The target is a protein from Oscillospiraceae, annotated as a predicted DNA-binding protein with a PD1-like motif; this sequence may be just one domain of it. The site is a charge-rich helical face with neighboring loops and strands, and the binder is an antibody Fv, numbered sequentially along each chain.

Target sequence: MPAIMNHKIGRLLAIRLGPGEDLLRGILESCQKYDFQNAALLSGIGSLKEVRIFNECLMSTTGEEIVYGYDQEPRAWGGRQGVMELCSVKGTVYTSPNGKSTHDLHVAFSNSAGTVLGGRLAEGSLVNLTAEIVIGELL

Starting Fv: VH: QVQLVQSGAEVKKPGESVKVSCKASGYTFTGYIMHWVRQAPGQGLEWMGWIKLFNGKTQYNEKFKGRVTITADKSTSTAYMELSSLRSEDTAVYYCARGFFEYDYWGQGTTVTVSS VL: DIQMTQSPSSLSASVGDRVTITCKASQNIDRDLAWYQQKPGKAPKLLISSASRLGSGVPSRFSGSGSGTDFTLTISSLQPEDFATYFCQQYYTVNSTFGQGTKVEIK

A model of the two together, with the target as the first chain:
């Protein structure tokens, strides 16, 4: 039997993050600001200049986050730097009454050559021009 | 440029109340949470409570619940903290601080002295 | 409440020294930890958030590390303006708590 949680959709929150804003922090702060205790990301697209993820298939033996960015090259990325397309950010955010947020958010992003990578979104993923995100309240 | 400017120093007697103001500028006041933190002489920092400016919700440290009231005036972009039934151990510098998680901007502090 | 314990409570150092301050949480706080610098008579100033993220305008000689319960602030080469008291803060819960502070003094 799957675990089943029956929710209604409450409010919808459309946010736009601007240059240099942190993708994860922006999502979490918006949920906290509007008292979204349980939330799902319904849509999330944009452009990024730095991406930080966790991906167990790509992680080193240290288990640290993987960084893709304007001034950094991942070893297998082909040596390019530049703007990345945020193709998707999806998942859930739960904020407890004491203010602690827990989240399970994943991204898919692409480089200028069209290579797509992804993983669990880490703090420090920075917006290039815009990121447009729709957040649904789960009641 | 973000700025938090607090009201001036206060001298009070035990049993009285004090109300400290914190005027914000340089950002959208209703877009953030305002915290109040105090620091007794030679001591560390102690969180007192917060207010969410967009809806007025508050939460208080249980140590102060019943004596502290945090309010705000959106039209003047000003937050207030009122501490009642003052005791000598309430002598401290009181700070307002902005942030959802960490506090990225702080007021200059307001010294409150409670003496018999 | 989550207790934050800093070590040492004070230290003496010379300009150019590498300084390390630790902060231990009484329970797992993930990476929900900030470091602040406070000079006498002044409000605290944010140095580091999320255990290791350098605040805006903060010199690169400051760095932070750690996760879970054990956290470290490092000043790689102490400067005259770095003589101050340093506090850690957990924000894992809304009832934020602070370490007792570490005073860094001139030797």
């Amino acid at each position: 039997m799957p675990a089943i949680m029956n929710h209604k959709i409450g409010r919808l929150l459309a946010i736009r993050l601007g240059p240099g804003e942190d993708l994860l922090r922006g999502i979490l702060e918006s949920c906290q600001k509007y008292d979204f205790q349980n939330a799902a990301l319904l849509s999330g697209i944009g452009s990024l200049k730095e991406v930080r993820i966790f991906n167990e298939c790509l992680m080193s033996t240290t288990g640290e986050e993987i960084v893709y960015g304007y001034d950094q090259e991942p070893r297998a990325w082909g040596g390019r730097q530049g703007v990345m397309e945020l193709c998707s950010v999806k998942g859930t955010v739960y904020t407890s009454p004491n203010g602690k947020s827990t989240h399970d958010l994943h991204v898919a992003f692409s480089n200028s050559a069209g290579t797509v990578l992804g993983g669990r979104l880490a703090e420090g993923s920075l917006v290039n021009l815009t990121a447009e995100i729709v957040i649904g309240e789960l009641l | 440029q973000v700025q938090l400017v607090q009201s001036g120093a206060e001298v009070k007697k035990p049993g009285e109340s004090v109300k400290v103001s914190c005027k914000a500028s340089g950002y959208t006041f209703t877009g953030y949470i305002m915290h109040w933190v105090r620091q007794a002489p030679g001591q560390g920092l102690e969180w007192m409570g917060w207010i969410k400016l967009f809806n007025g919700k508050t939460q208080y440290n249980e140590k102060f619940k019943g004596r502290v009231t945090i309010t705000a005036d959106k039209s003047t972009s000003t937050a207030y903290m009122e501490l009642s039934s003052l005791r000598s151990e309430d002598t401290a510098v009181y700070y307002c601080a902005r942030g959802f998680f960490e506090y990225d901007y702080w007021g200059q502090g307001t010294t409150v002295t409670v003496s018999s | 409440d989550i207790q934050m314990t800093q070590s040492p409570s004070s230290l003496s150092a010379s300009v150019g020294d590498r300084v390390t301050i630790t902060c231990k949480a009484s329970q797992n706080i993930d990476r929900d930890l900030a470091w602040y610098q406070q000079k006498p008579g002044k409000a605290p100033k944010l140095l580091i958030s999320s255990a290791s993220r350098l605040g805006s305008g903060v010199p690169s000689r400051f760095s932070g590390s750690g996760s879970g319960t054990d956290f470290t602030l490092t000043i790689s080469s102490l400067q005259p303006e770095d003589f101050a008291t340093y506090f850690c803060q957990q924000y894992y819960t809304v009832n934020s708590t602070f370490g007792q502070g570490t005073k860094v003094e001139i030797k």

Every structure and binding change here is computed, not measured.

## Design 1: heavy-chain 33

Heavy-chain p.Ile33Gln replaces a CDR-H1 residue that rests against target Gln32. This mutation gives an improved predicted affinity and becomes the current lead. The glutamine keeps the packing and adds a hydrogen bond to Gln32, probably suiting that amide better than a hydrocarbon does.

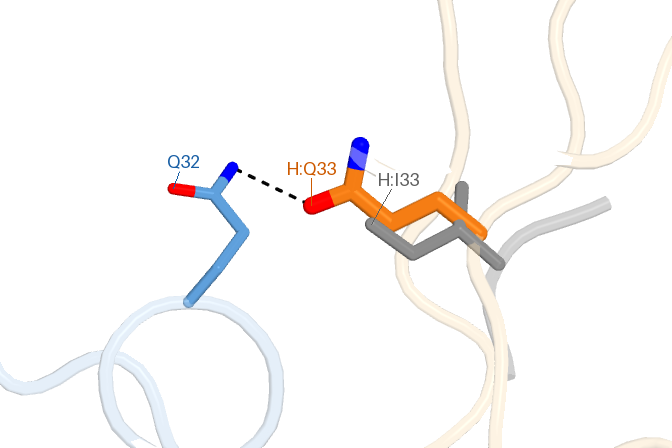
Heavy-chain p.Ile33Gln beside target Gln32, with the old side chain gray, the new one orange and target residues blue. These views use one predicted model apiece and draw its polar contacts as dashes; the text goes by what most predictions agree on, which may be fewer bonds.

## Design 2: light-chain 91

Light-chain p.Tyr91Ile changes a CDR-L3 residue that only grazes target Arg25. With it introduced, predicted affinity falls sharply, so the lead stands. No reliable pose emerges. So faint a contact doesn't explain this; the ring may support the surrounding loops.

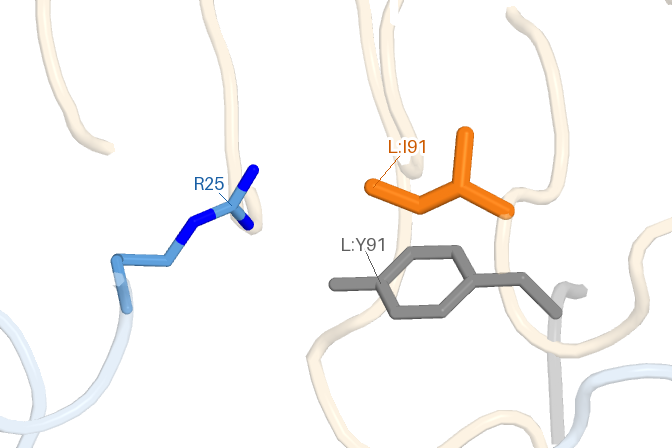
Light-chain p.Tyr91Ile with target Arg25.

## Design 3: three heavy-chain loops

Next is heavy-chain p.Thr30Gly + p.Gly31Leu + p.Phe54Trp + p.Phe100Ile. Thr30 and Gly31 brush target Lys33, Phe54 lies against Tyr34, and Phe100 covers Glu29, Gln32 and Lys33. Relative to the current lead, the set seems to strongly disfavor complex formation in the model and is dropped. The binder can't be placed confidently. Reshaping two aromatic contacts may spoil the fit, but no single mutation can be blamed.

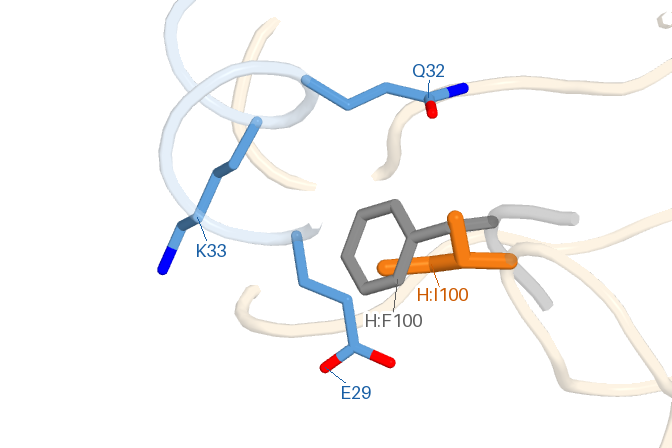
Heavy-chain p.Phe100Ile with target Glu29, Gln32 and Lys33.

## Design 4: heavy-chain 101

Heavy-chain p.Phe101Ser removes a CDR-H3 ring seated on target Leu28 and Gln32. Edited this way, the binder is expected to bind far less strongly, and Phe101 stays. There is no dependable pose; serine is presumably too small and polar to cover the leucine.

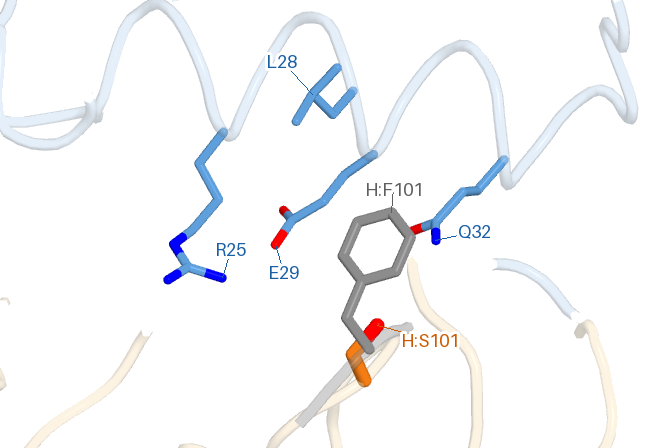
Heavy-chain p.Phe101Ser with target Arg25, Leu28, Glu29 and Gln32.

## Design 5: light-chain 92

Light-chain p.Tyr92Asp swaps a residue that hydrogen-bonds to and leans on target Lys100. Binding-wise, the variant is predicted to be improved, and it takes the lead. Aspartate still packs there and makes a salt bridge, while light-chain Asp30 picks up another to the same lysine. Charge pairing is the likely benefit.

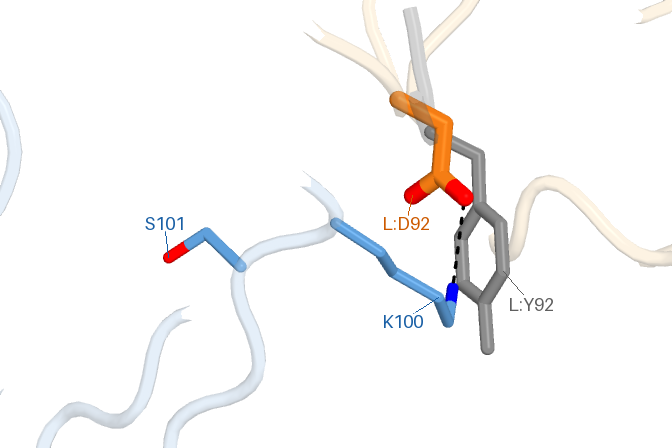
Light-chain p.Tyr92Asp with target Lys100 and Ser101.

## Design 6: light-chain 93

Light-chain p.Thr93Gln lengthens a residue in marginal contact with target Asn98 and Gly99. Against the current lead, the predicted outcome is a wash, so Thr93 remains. Glutamine reaches Asn98, and light-chain Val94 gains a backbone hydrogen bond to it, apparently without net benefit.

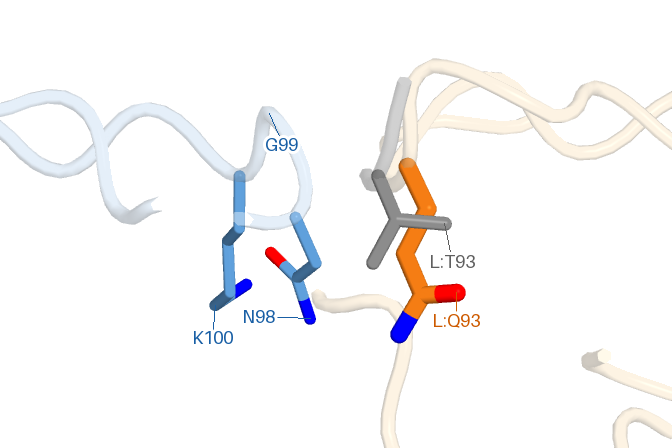
Light-chain p.Thr93Gln with target Asn98, Gly99 and Lys100.

## Design 7: CDR-H2 and CDR-L2

Heavy-chain p.Leu53Pro accompanies light-chain p.Ser52Lys + p.Arg53Phe. Of the old residues, only Arg53 has a steady contact, against target Glu123. Together they improve computed affinity, making a new lead.

Light-chain Lys52 forms salt bridges with target Glu64 and Glu65, despite sitting near the like-charged target Arg52, and light-chain Arg31 now pairs with both glutamates too. Phe53 spreads over target Arg52, Glu123 and Gly124, while the proline makes no lasting contact. Engaging the acidic loop plausibly helps, though the contributions can't be separated.

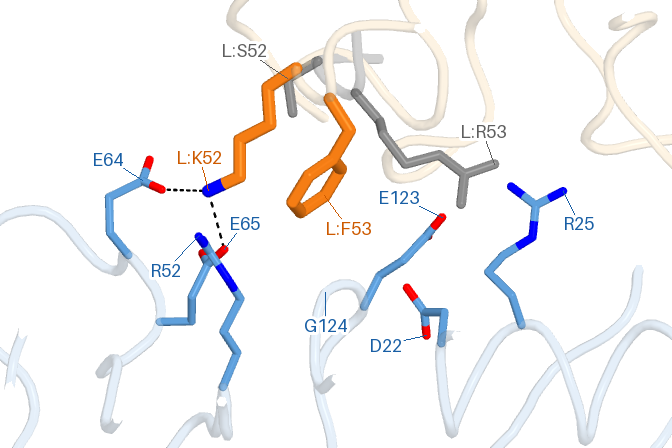
Light-chain p.Ser52Lys + p.Arg53Phe with target Asp22, Arg25, Arg52, Glu64, Glu65, Glu123 and Gly124.

## Design 8: heavy-chain 31 and 54

In heavy-chain p.Gly31Asp + p.Phe54His, the glycine skims target Lys33 and the phenylalanine sits on Tyr34. With the pair introduced, modelled affinity rises, and both carry forward. Asp31 makes a salt bridge to Lys33; His54 hydrogen-bonds to that lysine's backbone and packs against it and Tyr34. Heavy-chain Lys52 and Lys57 also settle against target Lys33 and Asp35, respectively. The pair likely satisfies polar groups at the helix end while preserving ring contact.

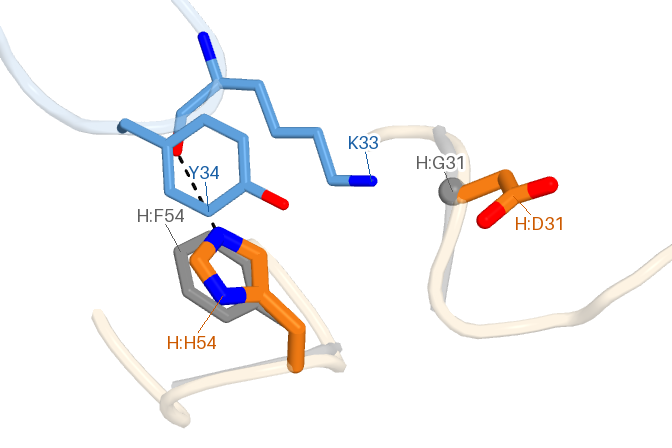
Heavy-chain p.Gly31Asp + p.Phe54His with target Lys33 and Tyr34.

## Design 9: CDR-H3 and CDR-L1

Heavy-chain p.Phe101Leu + p.Glu102Arg comes with light-chain p.Arg31Met. Phe101 contacts target Leu28, Glu29 and Gln32; Glu102 pairs with Arg25, close to the like-charged Glu29; and Arg31 pairs with Glu64 and Glu65. Compared with the current lead, the combination is predicted to heavily disfavor complex formation and is discarded. No trustworthy pose results. Losing the ring, the salt bridges or both could be responsible.

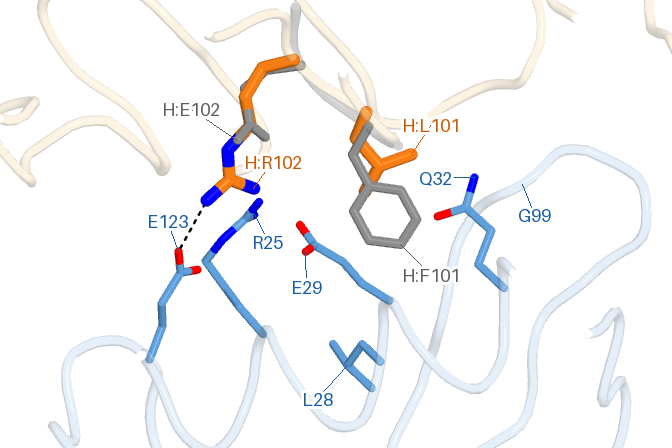
Heavy-chain p.Phe101Leu + p.Glu102Arg with target Arg25, Leu28, Glu29, Gln32, Gly99 and Glu123.

## Design 10: CDR-L1 and CDR-L3

Now take light-chain p.Asp30Glu + p.Asp32Lys + p.Val94Ser + p.Ser96Thr. Asp30 pairs with target Lys100, while Val94 touches Gly99 and shares a backbone hydrogen bond with Asn98. Asp32 and Ser96 have no steady partner in the current lead. So edited, the binder is predicted to bind more strongly, and it becomes the lead.

Glu30 keeps the salt bridge, Ser94 keeps the backbone bond but leaves Gly99, and Thr96 has no stable contact. Lys32 hydrogen-bonds to the backbone of target Ser101, though it approaches the like-charged Lys100. That new bond may help, but the contacts don't clearly explain the gain.

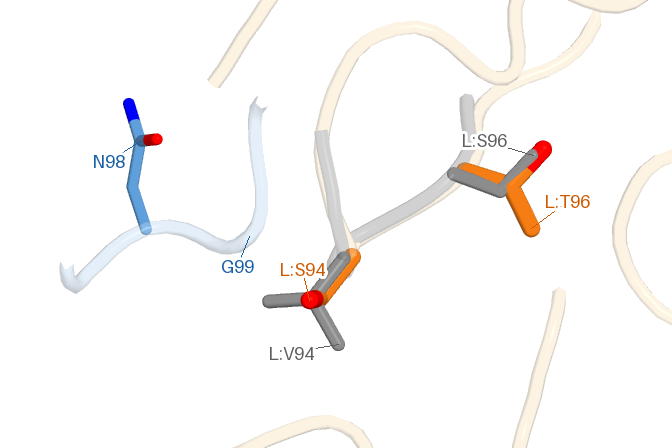
Light-chain p.Val94Ser + p.Ser96Thr with target Asn98 and Gly99.

## Design 11: heavy-chain 52 and light-chain 28

Heavy-chain p.Lys52Asn is joined by light-chain p.Asn28Glu. Lys52 hydrogen-bonds to the target Gln32 backbone, lies along Lys33 and forms a salt bridge with Asp35; Asn28 hardly reaches target Lys100. Predicted binding is impaired, so neither is kept. Asn52 bonds to the Gln32 and Lys33 backbones but loses Asp35, and heavy-chain Gln33 lets go of Gln32. Glu28 stays peripheral, so the heavy-chain losses are the likelier cause.

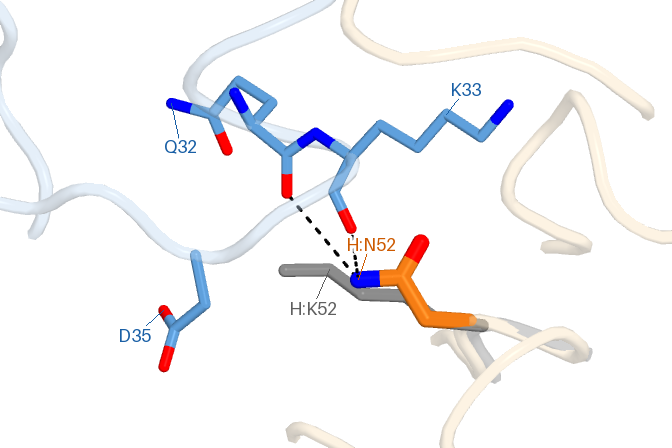
Heavy-chain p.Lys52Asn with target Gln32, Lys33 and Asp35.

## Design 12: light-chain 94

Light-chain p.Ser94Arg alters a residue bonded backbone-to-backbone with target Asn98. The computed outcome is about even with the current lead, which stays. Arginine retains that bond, adds one to the target Pro97 backbone and packs against Asn98 and Gly99. The cost of ordering a long, flexible side chain may offset these additions.

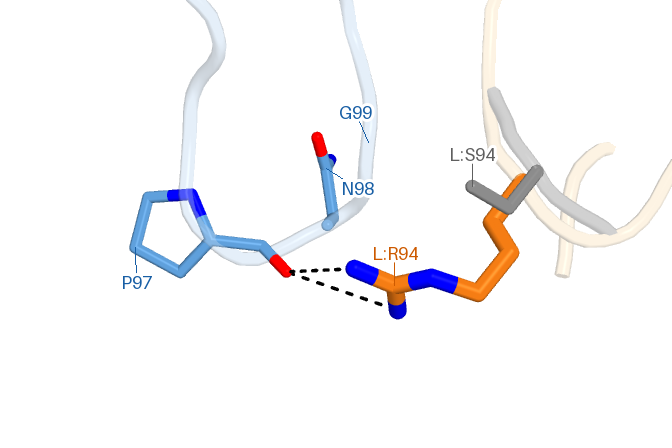
Light-chain p.Ser94Arg with target Pro97, Asn98 and Gly99.

## Design 13: CDR-H1, CDR-H3 and CDR-L3

Heavy-chain p.Thr30Ser + p.Phe100Val is combined with light-chain p.Asp92Asn + p.Ser94Ala. On the target, Thr30 grazes Lys33, Phe100 spans Glu29, Gln32 and Lys33, Asp92 pairs with Lys100, and Ser94 bonds to the Asn98 backbone. These mutations compromise predicted affinity and aren't adopted.

Ser30 and Ala94 behave like their predecessors, but Val100 no longer reaches Lys33, and heavy-chain Gln33 loses Gln32. Target Lys100 also loses its salt bridges to light-chain positions 92 and 30. Either set of losses could account for the drop.

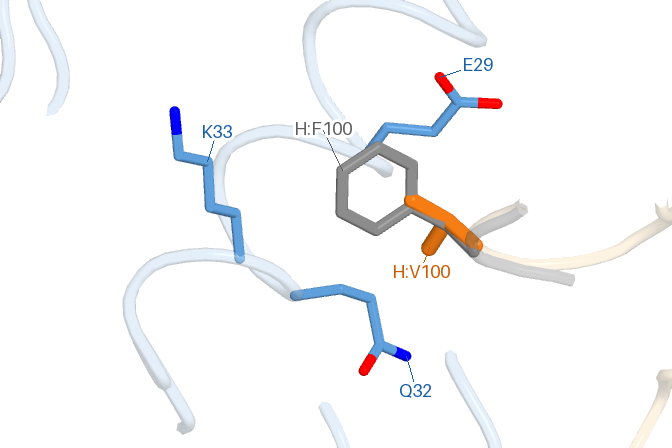
Heavy-chain p.Phe100Val with target Glu29, Gln32 and Lys33.

## Design 14: heavy-chain 57

Heavy-chain p.Lys57Ser shortens a residue that packs and pairs with target Asp35. With it introduced, predicted affinity holds roughly steady, and the lead is unchanged. Serine scarcely touches Asp35, so this salt bridge looks dispensable, perhaps because heavy-chain Lys52 serves the same aspartate.

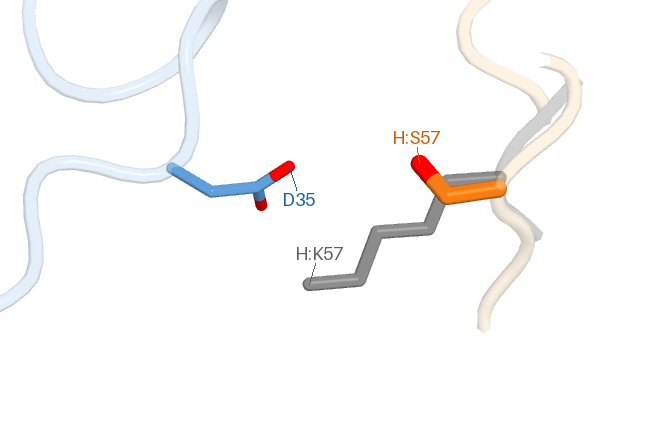
Heavy-chain p.Lys57Ser with target Asp35.

## What this target wants

The overall best is design 10, which accumulates the mutations of designs 1, 5, 7, 8 and 10. It is predicted to bind far better than the starting Fv, with a confidently modelled interface.

Final Fv: VH: QVQLVQSGAEVKKPGESVKVSCKASGYTFTDYQMHWVRQAPGQGLEWMGWIKPHNGKTQYNEKFKGRVTITADKSTSTAYMELSSLRSEDTAVYYCARGFFEYDYWGQGTTVTVSS VL: DIQMTQSPSSLSASVGDRVTITCKASQNIERKLAWYQQKPGKAPKLLISSAKFLGSGVPSRFSGSGSGTDFTLTISSLQPEDFATYFCQQYDTSNTTFGQGTKVEIK

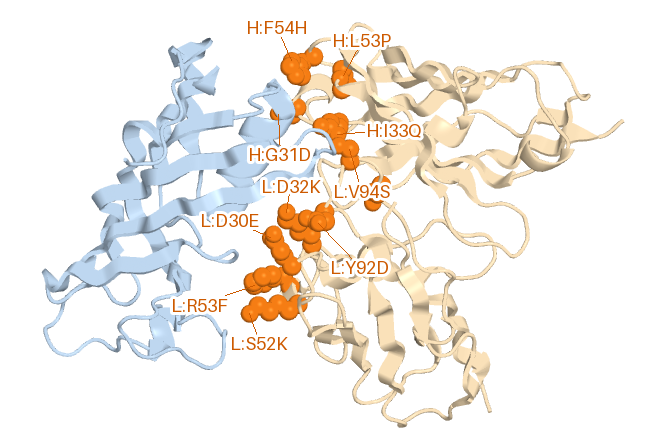
The whole final complex, with the target pale blue, the binder pale orange and side chains that differ from the start as orange spheres.

Along the target's Leu28–Lys33 helix face, the predictions favor phenylalanines at heavy-chain 100 and 101, the clearer case being 101, plus a glutamine at heavy-chain 33 for target Gln32. Around that core they favor complementary charges: acids at light-chain 92 and 30 for target Lys100, heavy-chain Asp31 for Lys33, heavy-chain Glu102 for Arg25, heavy-chain Lys52 for Asp35, and basic residues at light-chain 31 and 52 for the Glu64–Glu65 loop. Rings at heavy-chain 54 and light-chain 53 complete the cover. Most of these were changed only in groups, so their individual weights are uncertain.

Light-chain 93 and 94 and heavy-chain 57 look tolerant, and extra contacts at the first two bring no clear predicted gain. The predictions argue against shrinking the CDR-H3 aromatics, stripping a target charge of its partners, or trading light-chain Tyr91 for isoleucine, however little that tyrosine touches the target.